# An antibody Fv against a mycobacterial DUF2795 domain-containing protein

Target, a DUF2795 domain-containing protein from Mycobacterium: MIASTTRSQLHHCLNAVDFPANKDDLITAAVRSRCDDDTVHALQAVEPATYNNAEQVLAQASIVDPPDTGTAARSQARPEPQG

Starting Fv, numbered sequentially along each chain: VH: DVQLQESGPSLVKPSQTLSLTCSVTGDSINNRRWSWIRKFPGNRLEYMGYVGNERGTNYNPSLKSRISITRDTSKNQYYLDLNSVTTEDTATYYCANSGDSYWGQGTLVTVSA VL: DIVLTQSPATLSVTPGNSVSLSCRASQSILELAHWYQQKSHESPRLLIKFANIQGSGIPSRFSGSGSGTDFTLSINSVETEDFGMYFCQQINTYPNTFGGGTKLEIK

This is the structural model for those sequences.
């Protein structure tokens, strides 16, 4: 996989960021906070833009885990019996 | 594209205040941190400080008692005031966008009696 | 303040040859180092950010490496427009500081 991070790690890493922030502000804050290399690399891949909050950053970053949307009925890794 | 332009006097007498203006086009001054940097004779660069969008100002401790960096959103400008100058303050002064590659052309300020 | 020591102070090179410029920090600055080029009568131009990321519009012959305290700017196949001053900068610990510069000149 291309350099990517988890939603939880990225969100935690952005806690020190004062928004609005540009891409370089995000990278600087992440490095100063000693975020892991995968999280820093994921931030290096976002679009160069002004971000107004952490959710905008999360929407652009390469995330390895699926978003938790609250429709997780059973923890099944395979297709449901009907499909 | 962001563009920065310094303006102000080229000659200032010792003990006076050096006052410079940076005019910014291509972005709102509230969207970024904006810096002043100076280059002394002999090619030594000094980061003087910045004014930010939410964190206020941050000054080089060596200048903290003499420096003020302020902004005017309505004019999209930011300013340097350096008090009590001496001949040691003779330098080329640059405004710059911290963290990005945009720099003004620079303005030489000579402090001389 | 973090002191950045650049070496050599002057580097003479024949166009077409490759060079490396050194920047050493007095304490760790992680990957928070930038490199600037400044030609005569011009403003500094960002070449490399965060130790190894090329700035916008910078030719591929410029590359950076290093972390911690030792950083290198490499120029593969120097061109005549590359002559001038090169400065490293650290942004890890305020106040941001610059190295003393390396002058790249024609041999």
């Amino acid at each position: 996989m291309i350099a990517s991070t988890t939603r939880s790690q990225l969100h935690h890493c952005l806690n020190a960021v004062d928004f609005p922030a540009n891409k370089d502000d995000l990278i600087t804050a992440a490095v100063r906070s000693r975020c892991d290399d995968d999280t820093v690399h994921a931030l290096q891949a976002v679009e160069p833009a002004t971000y107004n909050n952490a959710e905008q950053v999360l929407a652009q970053a390469s995330i390895v885990d699926p978003p938790d949307t609250g429709t997780a009925a059973r923890s099944q890794a395979r297709p449901e019996p009907q499909g | 594209d962001v563009q920065l332009q310094e303006s102000g006097p080229s000659l200032v007498k010792p003990s006076q205040t050096l006052s410079l203006t940076c005019s910014v086009t291509g972005d709102s001054i509230n969207n970024r941190r904006w810096s002043w940097i100076r280059k002394f004779p002999g090619n030594r660069l000094e980061y003087m400080g910045y004014v930010g969008n939410e964190r206020g100002t941050n000054y080089n401790p060596s200048l903290k008692s003499r420096i003020s960096i302020t902004r005017d959103t309505s004019k999209n400008q930011y300013y340097l005031d350096l008090n009590s100058v001496t001949t040691e303050d003779t330098a080329t002064y640059y405004c710059a966008n911290s963290g990005d590659s945009y720099w003004g052309q620079g303005t030489l300020v000579t402090v001389s009696a | 303040d973090i002191v950045l020591t650049q070496s050599p102070a002057t580097l003479s090179v024949t166009p077409g040859n490759s060079v490396s410029l050194s920047c050493r920090a007095s304490q760790s600055i992680l990957e928070l180092a930038h490199w600037y080029q400044q030609k005569s009568h011009e403003s500094p131009r960002l070449l490399i950010k965060f130790a190894n990321i090329q700035g916008s519009g910078i030719p591929s012959r410029f590359s950076g490496s290093g972390s911690g305290t030792d950083f290198t700017l490499s120029i593969n196949s120097v061109e005549t427009e590359d002559f001038g001053m090169y400065f490293c900068q650290q942004i890890n610990t305020y106040p941001n500081t610059f190295g003393g510069g390396t002058k790249l000149e024609i041999k």

All structures and effects on binding described here came from structure prediction and are plausible estimates at best, since none was measured.

## Light CDRs 1 and 2 and heavy CDRs 1 and 3

Light Leu32Asp, in CDR-L1, was predicted to diminish binding. The leucine had rested against Thr28 and Val31 on a target helix, and with aspartate the complex could no longer be modelled reliably. Burying a charge against these uncharged side chains was probably costly. The starting Fv remained the working design.

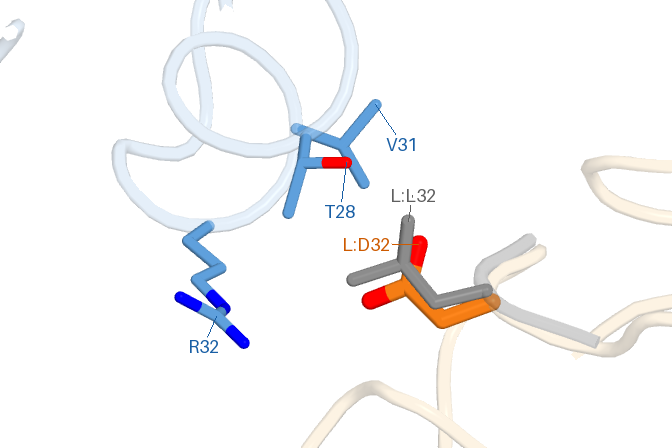
Light Leu32Asp, overlaid on the earlier pose near target Thr28, Val31 and Arg32, with the old side chain gray, the new one orange and target residues blue. Throughout, dashed lines are the polar contacts of just the one model drawn; a bond that most other predictions lack is treated as absent in the text.

Heavy Asp100Phe, in CDR-H3, was also disfavored by the calculation and was dropped. The aspartate had no consistent partner on the target, yet the phenylalanine variant had no dependable binding pose. The contacts did not explain this result.

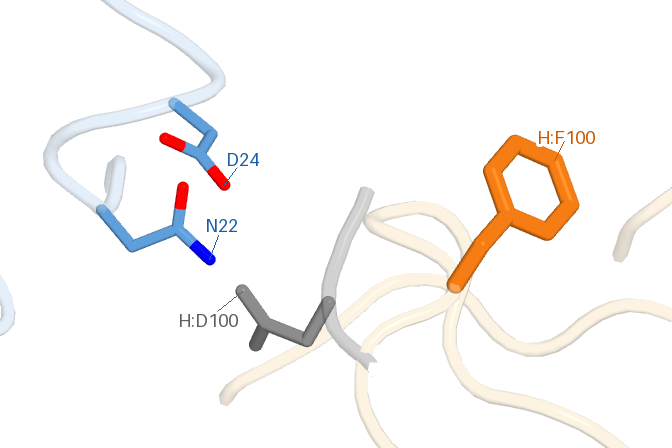
Heavy Asp100Phe, overlaid on the earlier pose near target Asn22 and Asp24.

Light Leu30Ile/Phe50Arg was predicted to diminish binding and was set aside. Leu30 in CDR-L1 had touched target Val31, while Phe50 in CDR-L2 had lain against target Asp24 and Ile27. The variant's placement was uncertain. Arginine might seem a good partner for Asp24, but light Lys49 already paired with that residue, and losing the ring may have cost nonpolar contact. The effects of the two swaps could not be separated.

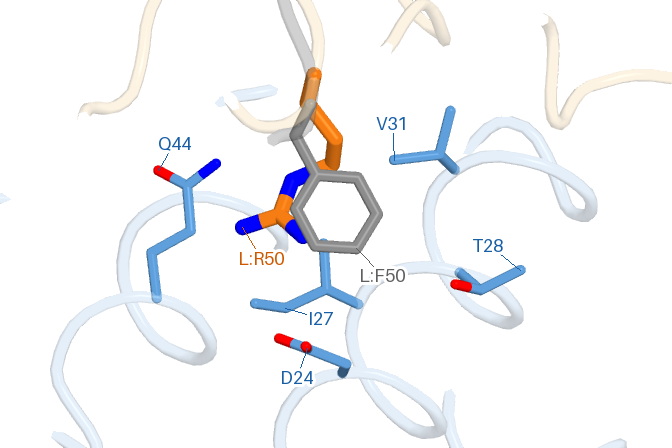
Light Phe50Arg, overlaid on the earlier pose near target Asp24, Ile27, Thr28, Val31 and Gln44.

Heavy Asn30Thr, in CDR-H1, left predicted binding about the same. The asparagine had made no lasting contact and the threonine only grazed target Pro20, which suggested a peripheral position. The working design kept asparagine.

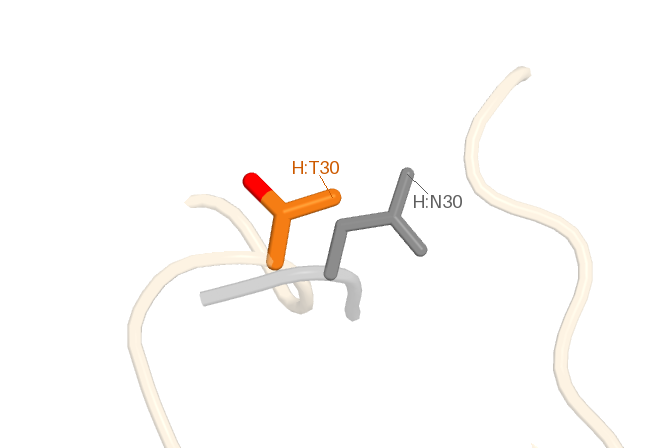
Heavy Asn30Thr, with no target residue near enough to be drawn.

Light Leu30Glu was disfavored by the calculation. In place of the leucine's nonpolar contact with target Val31, the model offered no trustworthy pose. In this background, a charged side chain apparently could not stand in for leucine, and the working design stayed as it was.

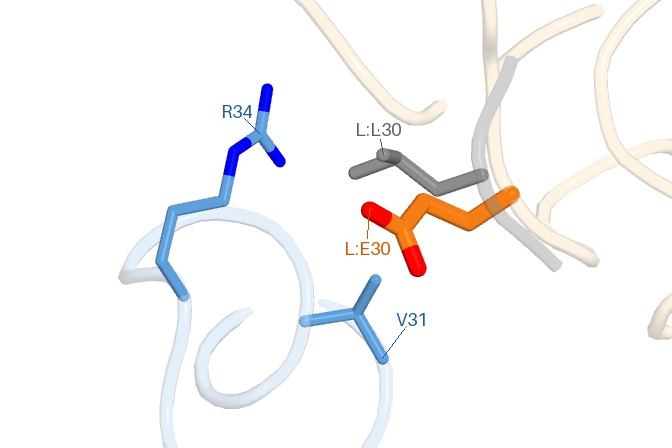
Light Leu30Glu beside target Val31 and Arg34.

## Light CDRs 3 and 1 along the target helix

Light Leu30Glu/Asn92Met was predicted to boost binding greatly, and it became the working design. Glu30 kept the contact with target Val31. In CDR-L3, Asn92 had only brushed target Arg32, whereas methionine settled against it, plausibly because a flexible nonpolar chain suits the aliphatic stem of arginine.

The heavy chain gained contacts too. Its Asn31 met target Thr50, its Asn53 formed a backbone hydrogen bond with target Asp18, and its Arg55 hydrogen-bonded to the backbone of target Asn15. Since Leu30Glu alone had been disfavored, adding Met92 made the difference, although it was never tried without Glu30.

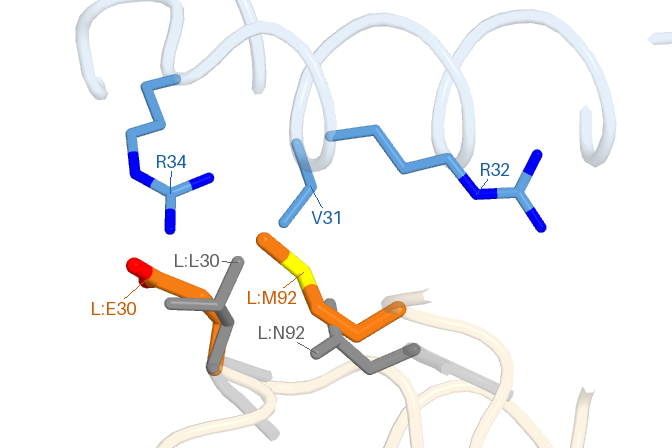
Light Leu30Glu/Asn92Met beside target Val31, Arg32 and Arg34.

Light Leu32Phe was predicted to diminish binding sharply and was discarded. The leucine's fit against target Thr28 and Val31 gave way to an unreliable pose, perhaps because the ring was too bulky. Together with the aspartate result, this suggested that both size and nonpolar character mattered here.

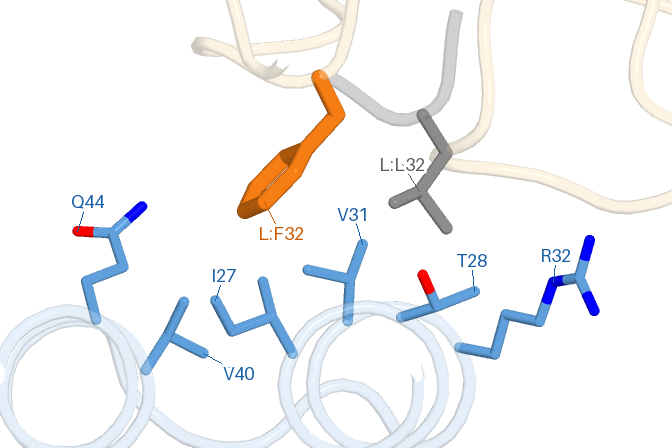
Light Leu32Phe among target Ile27, Thr28, Val31, Arg32, Val40 and Gln44.

## Heavy CDR1

The calculation disfavored heavy Asn31Asp, so asparagine stayed. Both side chains lay against target Thr50, leaving the loss unexplained by contacts. One possibility was that the added negative charge suited this rather acidic target poorly.

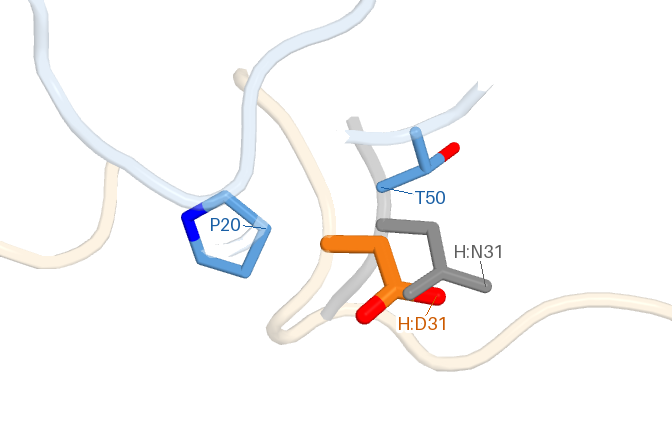
Heavy Asn31Asp beside target Pro20 and Thr50.

Heavy Arg32Met was likewise predicted to diminish binding and was not kept. The arginine had only skimmed target Asn22, and methionine made no stable contact. So faint an interaction hardly accounted for the result, and the arginine may have contributed through its charge or by supporting the loop.

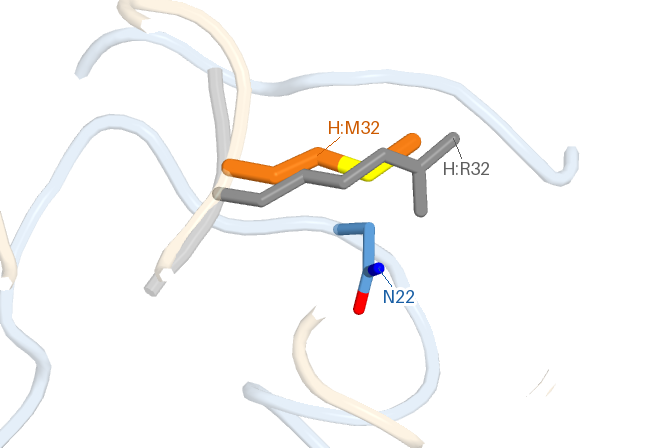
Heavy Arg32Met near target Asn22.

## Light CDRs 3 and 1 at target Arg32 and Arg34

Light Tyr94Asp, in CDR-L3, was favored by the calculation and joined the working design. The tyrosine had leaned on target Arg32 and hydrogen-bonded to it. Aspartate formed a salt bridge instead, and light Asn96 gained a hydrogen bond to the same arginine. Charge pairing appeared to be worth more here than the ring's surface.

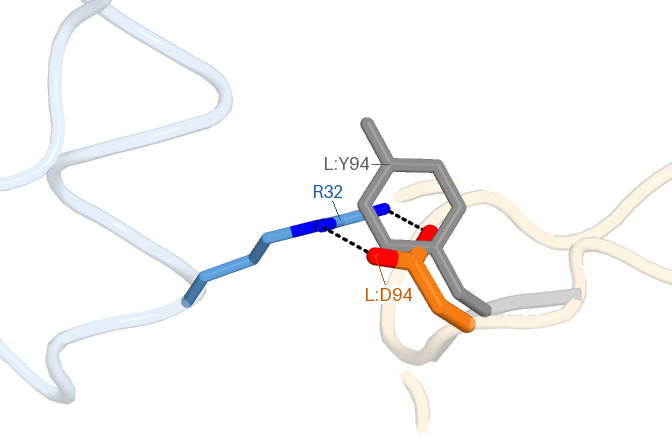
Light Tyr94Asp beside target Arg32.

Light Asp94Asn was predicted to diminish binding. Although nearly the same size as aspartate, the neutral amide held no lasting contact with the target. Light Asn96 lost its bond to target Arg32, light Met92 lost contact with target Val31, and heavy Asp100 came close to the like-charged target Asp24. Aspartate was retained.

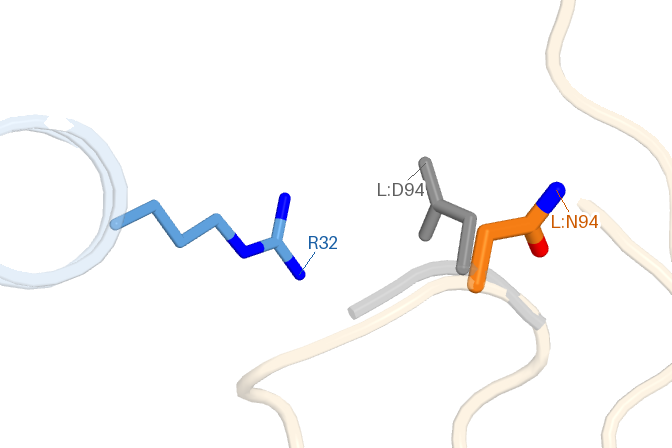
Light Asp94Asn beside target Arg32.

Light Asp94Gln was disfavored as well and was dropped. The longer amide made only glancing contact with target Arg32, and both the backbone hydrogen bond from light Met92 and the bond from light Asn96 to that residue disappeared. With tyrosine, asparagine and glutamine all behind aspartate, the negative charge seemed to be what organized this loop around the arginine.

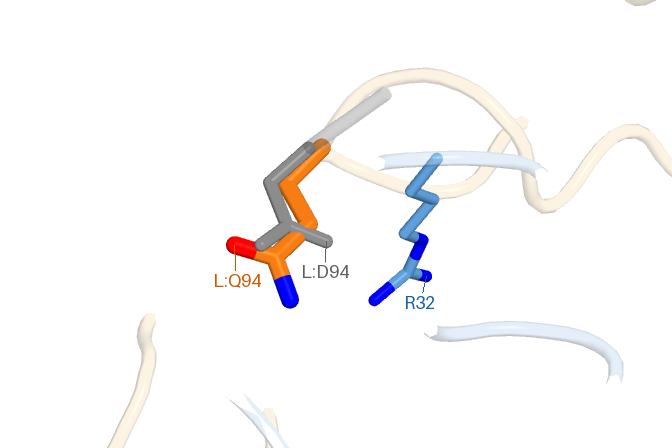
Light Asp94Gln beside target Arg32.

Light Glu30Tyr/Met92Gln made no appreciable difference to predicted binding. In the working design, Glu30 touched target Val31 and formed a salt bridge with target Arg34. Tyrosine lay against both and hydrogen-bonded to Arg34. Gln92 kept the backbone bond to target Arg32 but gave up methionine's close contacts with Val31, Arg32 and Arg34, and light Asn96 lost its hydrogen bond. Gains at one position may have offset losses at the other, but neither swap was tested alone. The working design was unchanged.

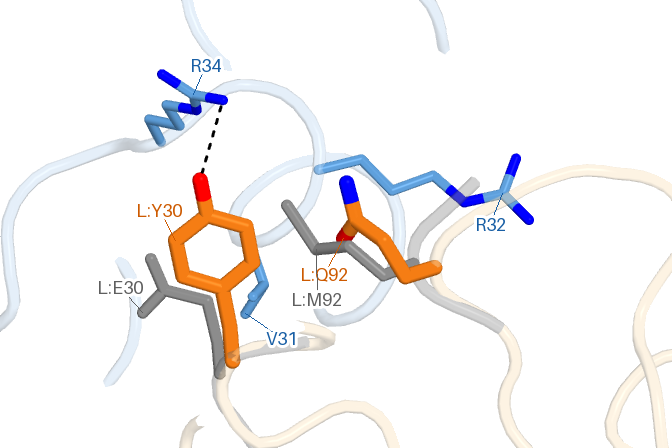
Light Glu30Tyr/Met92Gln beside target Val31, Arg32 and Arg34.

## Heavy CDR2 at the target loop, and light CDR1

Heavy Gly52Leu, in CDR-H2, was predicted to diminish binding. Glycine had scarcely reached target Asp18, while leucine pressed against Asp18 and Pro20, and heavy Arg33 gained contact with target Asp25. However, heavy Asn53 and Glu54 lost their backbone hydrogen bonds to Asp18, and heavy Arg55 lost its bond to the backbone of target Asn15. The added bulk probably pushed the two loops out of register, and glycine stayed.

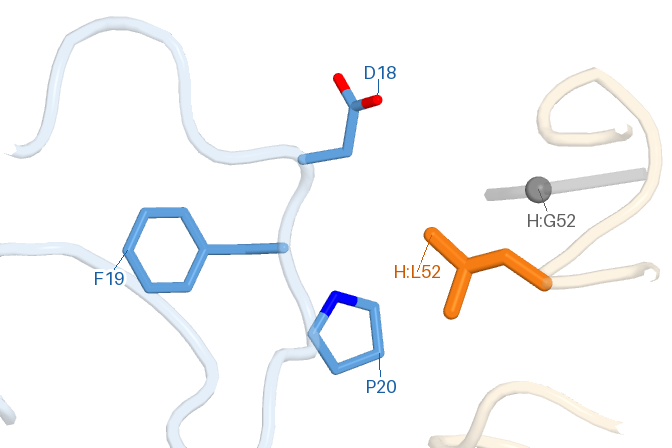
Heavy Gly52Leu beside target Asp18, Phe19 and Pro20.

Heavy Asn53Tyr/Glu54Val was strongly disfavored by the calculation and was abandoned. Both original residues had made backbone hydrogen bonds with target Asp18, and Asn53 had also touched target Pro20. The variant could not be placed with any certainty, even though it removed the like charge that Glu54 held near Asp18. A large ring or a beta-branched residue may have distorted the turn, but which swap was responsible remained unknown.

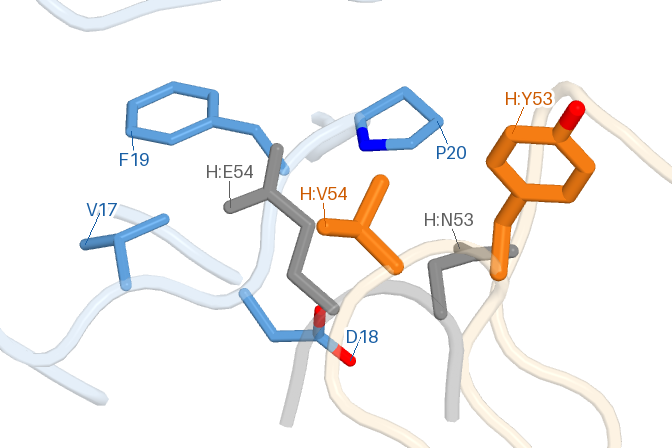
Heavy Asn53Tyr/Glu54Val near target Val17, Asp18, Phe19 and Pro20.

Light Glu31Ile, in CDR-L1, was predicted to boost binding and entered the working design. Both residues lay against target Val31, so no new partner explained the gain. Isoleucine was presumably the better match for that nonpolar surface, with no charge to bury.

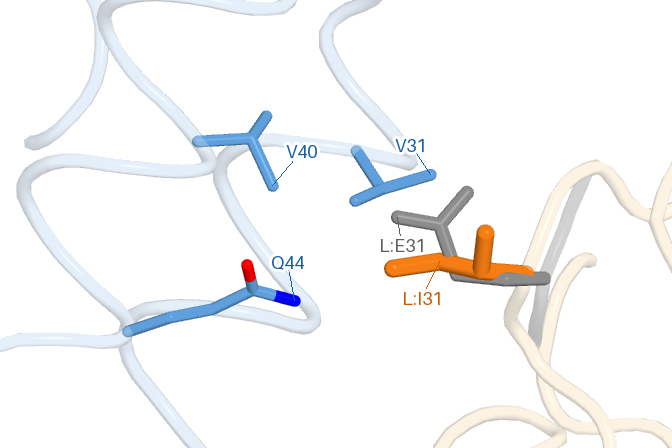
Light Glu31Ile beside target Val31, Val40 and Gln44.

Heavy Asn53Ser/Glu54Arg left predicted binding essentially level and was not adopted. Both positions preserved their backbone hydrogen bonds with target Asp18. Ser53 also touched Asp18 and bonded to the backbone of target Pro20, while Arg54 lay against target Phe19 and removed the like-charge pairing. Elsewhere, light Met92 lost contact with target Arg34. The loop seemed to tolerate new side chains when its backbone bonds survived.

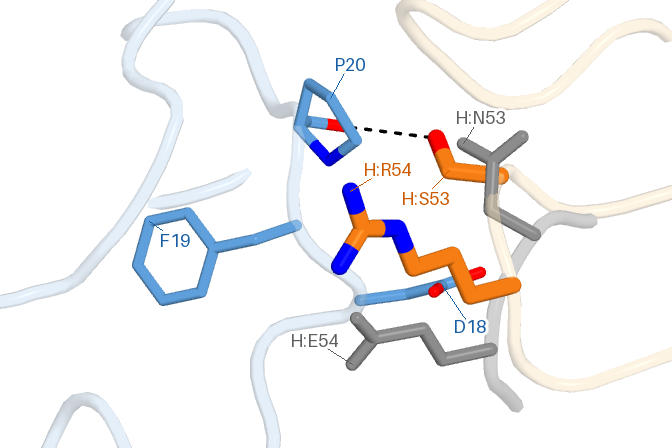
Heavy Asn53Ser/Glu54Arg beside target Asp18, Phe19 and Pro20.

## The resulting interface

The best design overall carried light Leu30Glu/Glu31Ile/Asn92Met/Tyr94Asp with an unchanged heavy chain. It was predicted to bind far better than the starting Fv, and its interface was modelled with confidence.

Final Fv: VH: DVQLQESGPSLVKPSQTLSLTCSVTGDSINNRRWSWIRKFPGNRLEYMGYVGNERGTNYNPSLKSRISITRDTSKNQYYLDLNSVTTEDTATYYCANSGDSYWGQGTLVTVSA VL: DIVLTQSPATLSVTPGNSVSLSCRASQSIEILAHWYQQKSHESPRLLIKFANIQGSGIPSRFSGSGSGTDFTLSINSVETEDFGMYFCQQIMTDPNTFGGGTKLEIK

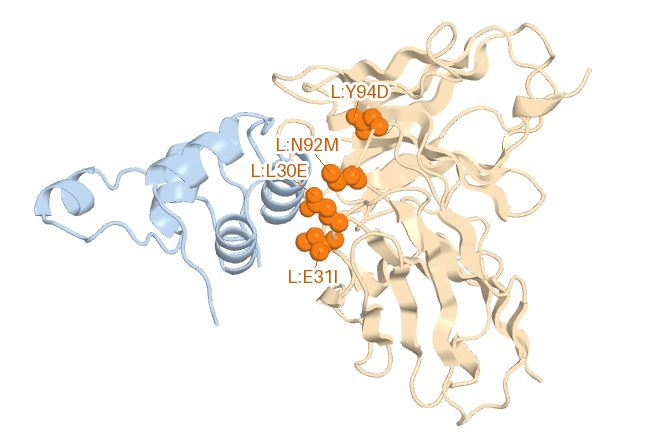
The whole final complex, with the target pale blue, the binder pale orange and the side chains that differ from the start shown as orange spheres.

On the target helix, the predictions favored nonpolar side chains of moderate size: light Ile31 against Val31, and light Leu32 against Thr28 and Val31. Beside them, light Phe50 covered target Asp24 and Ile27, and light framework Lys49 paired with Asp24. Target Arg32 was best served by a negative charge at light 94, supported by a hydrogen bond from light Asn96 and backbone bonds from light Ile91 and Met92. The methionine also lay along target Arg32 and Arg34. Light 30 depended on context, with glutamate favored only alongside Met92.

At the target loop from Asn15 to Pro20, the predictions favored room at heavy 52 and intact backbone hydrogen bonds from heavy 53 to 55. In the final model, heavy Arg55 bonded to the backbone of target Asn15 and Val17, heavy Asn31 touched target Thr50, and heavy Arg33 paired with target Asp18 in place of its original partner, Asp25.

The calculations argued against aspartate or phenylalanine at light 32, neutral amides at light 94, leucine at heavy 52, and the tyrosine and valine pair at heavy 53 and 54. They also favored leaving heavy Asn31, Arg32 and Asp100 alone, even though their direct contacts were modest or absent.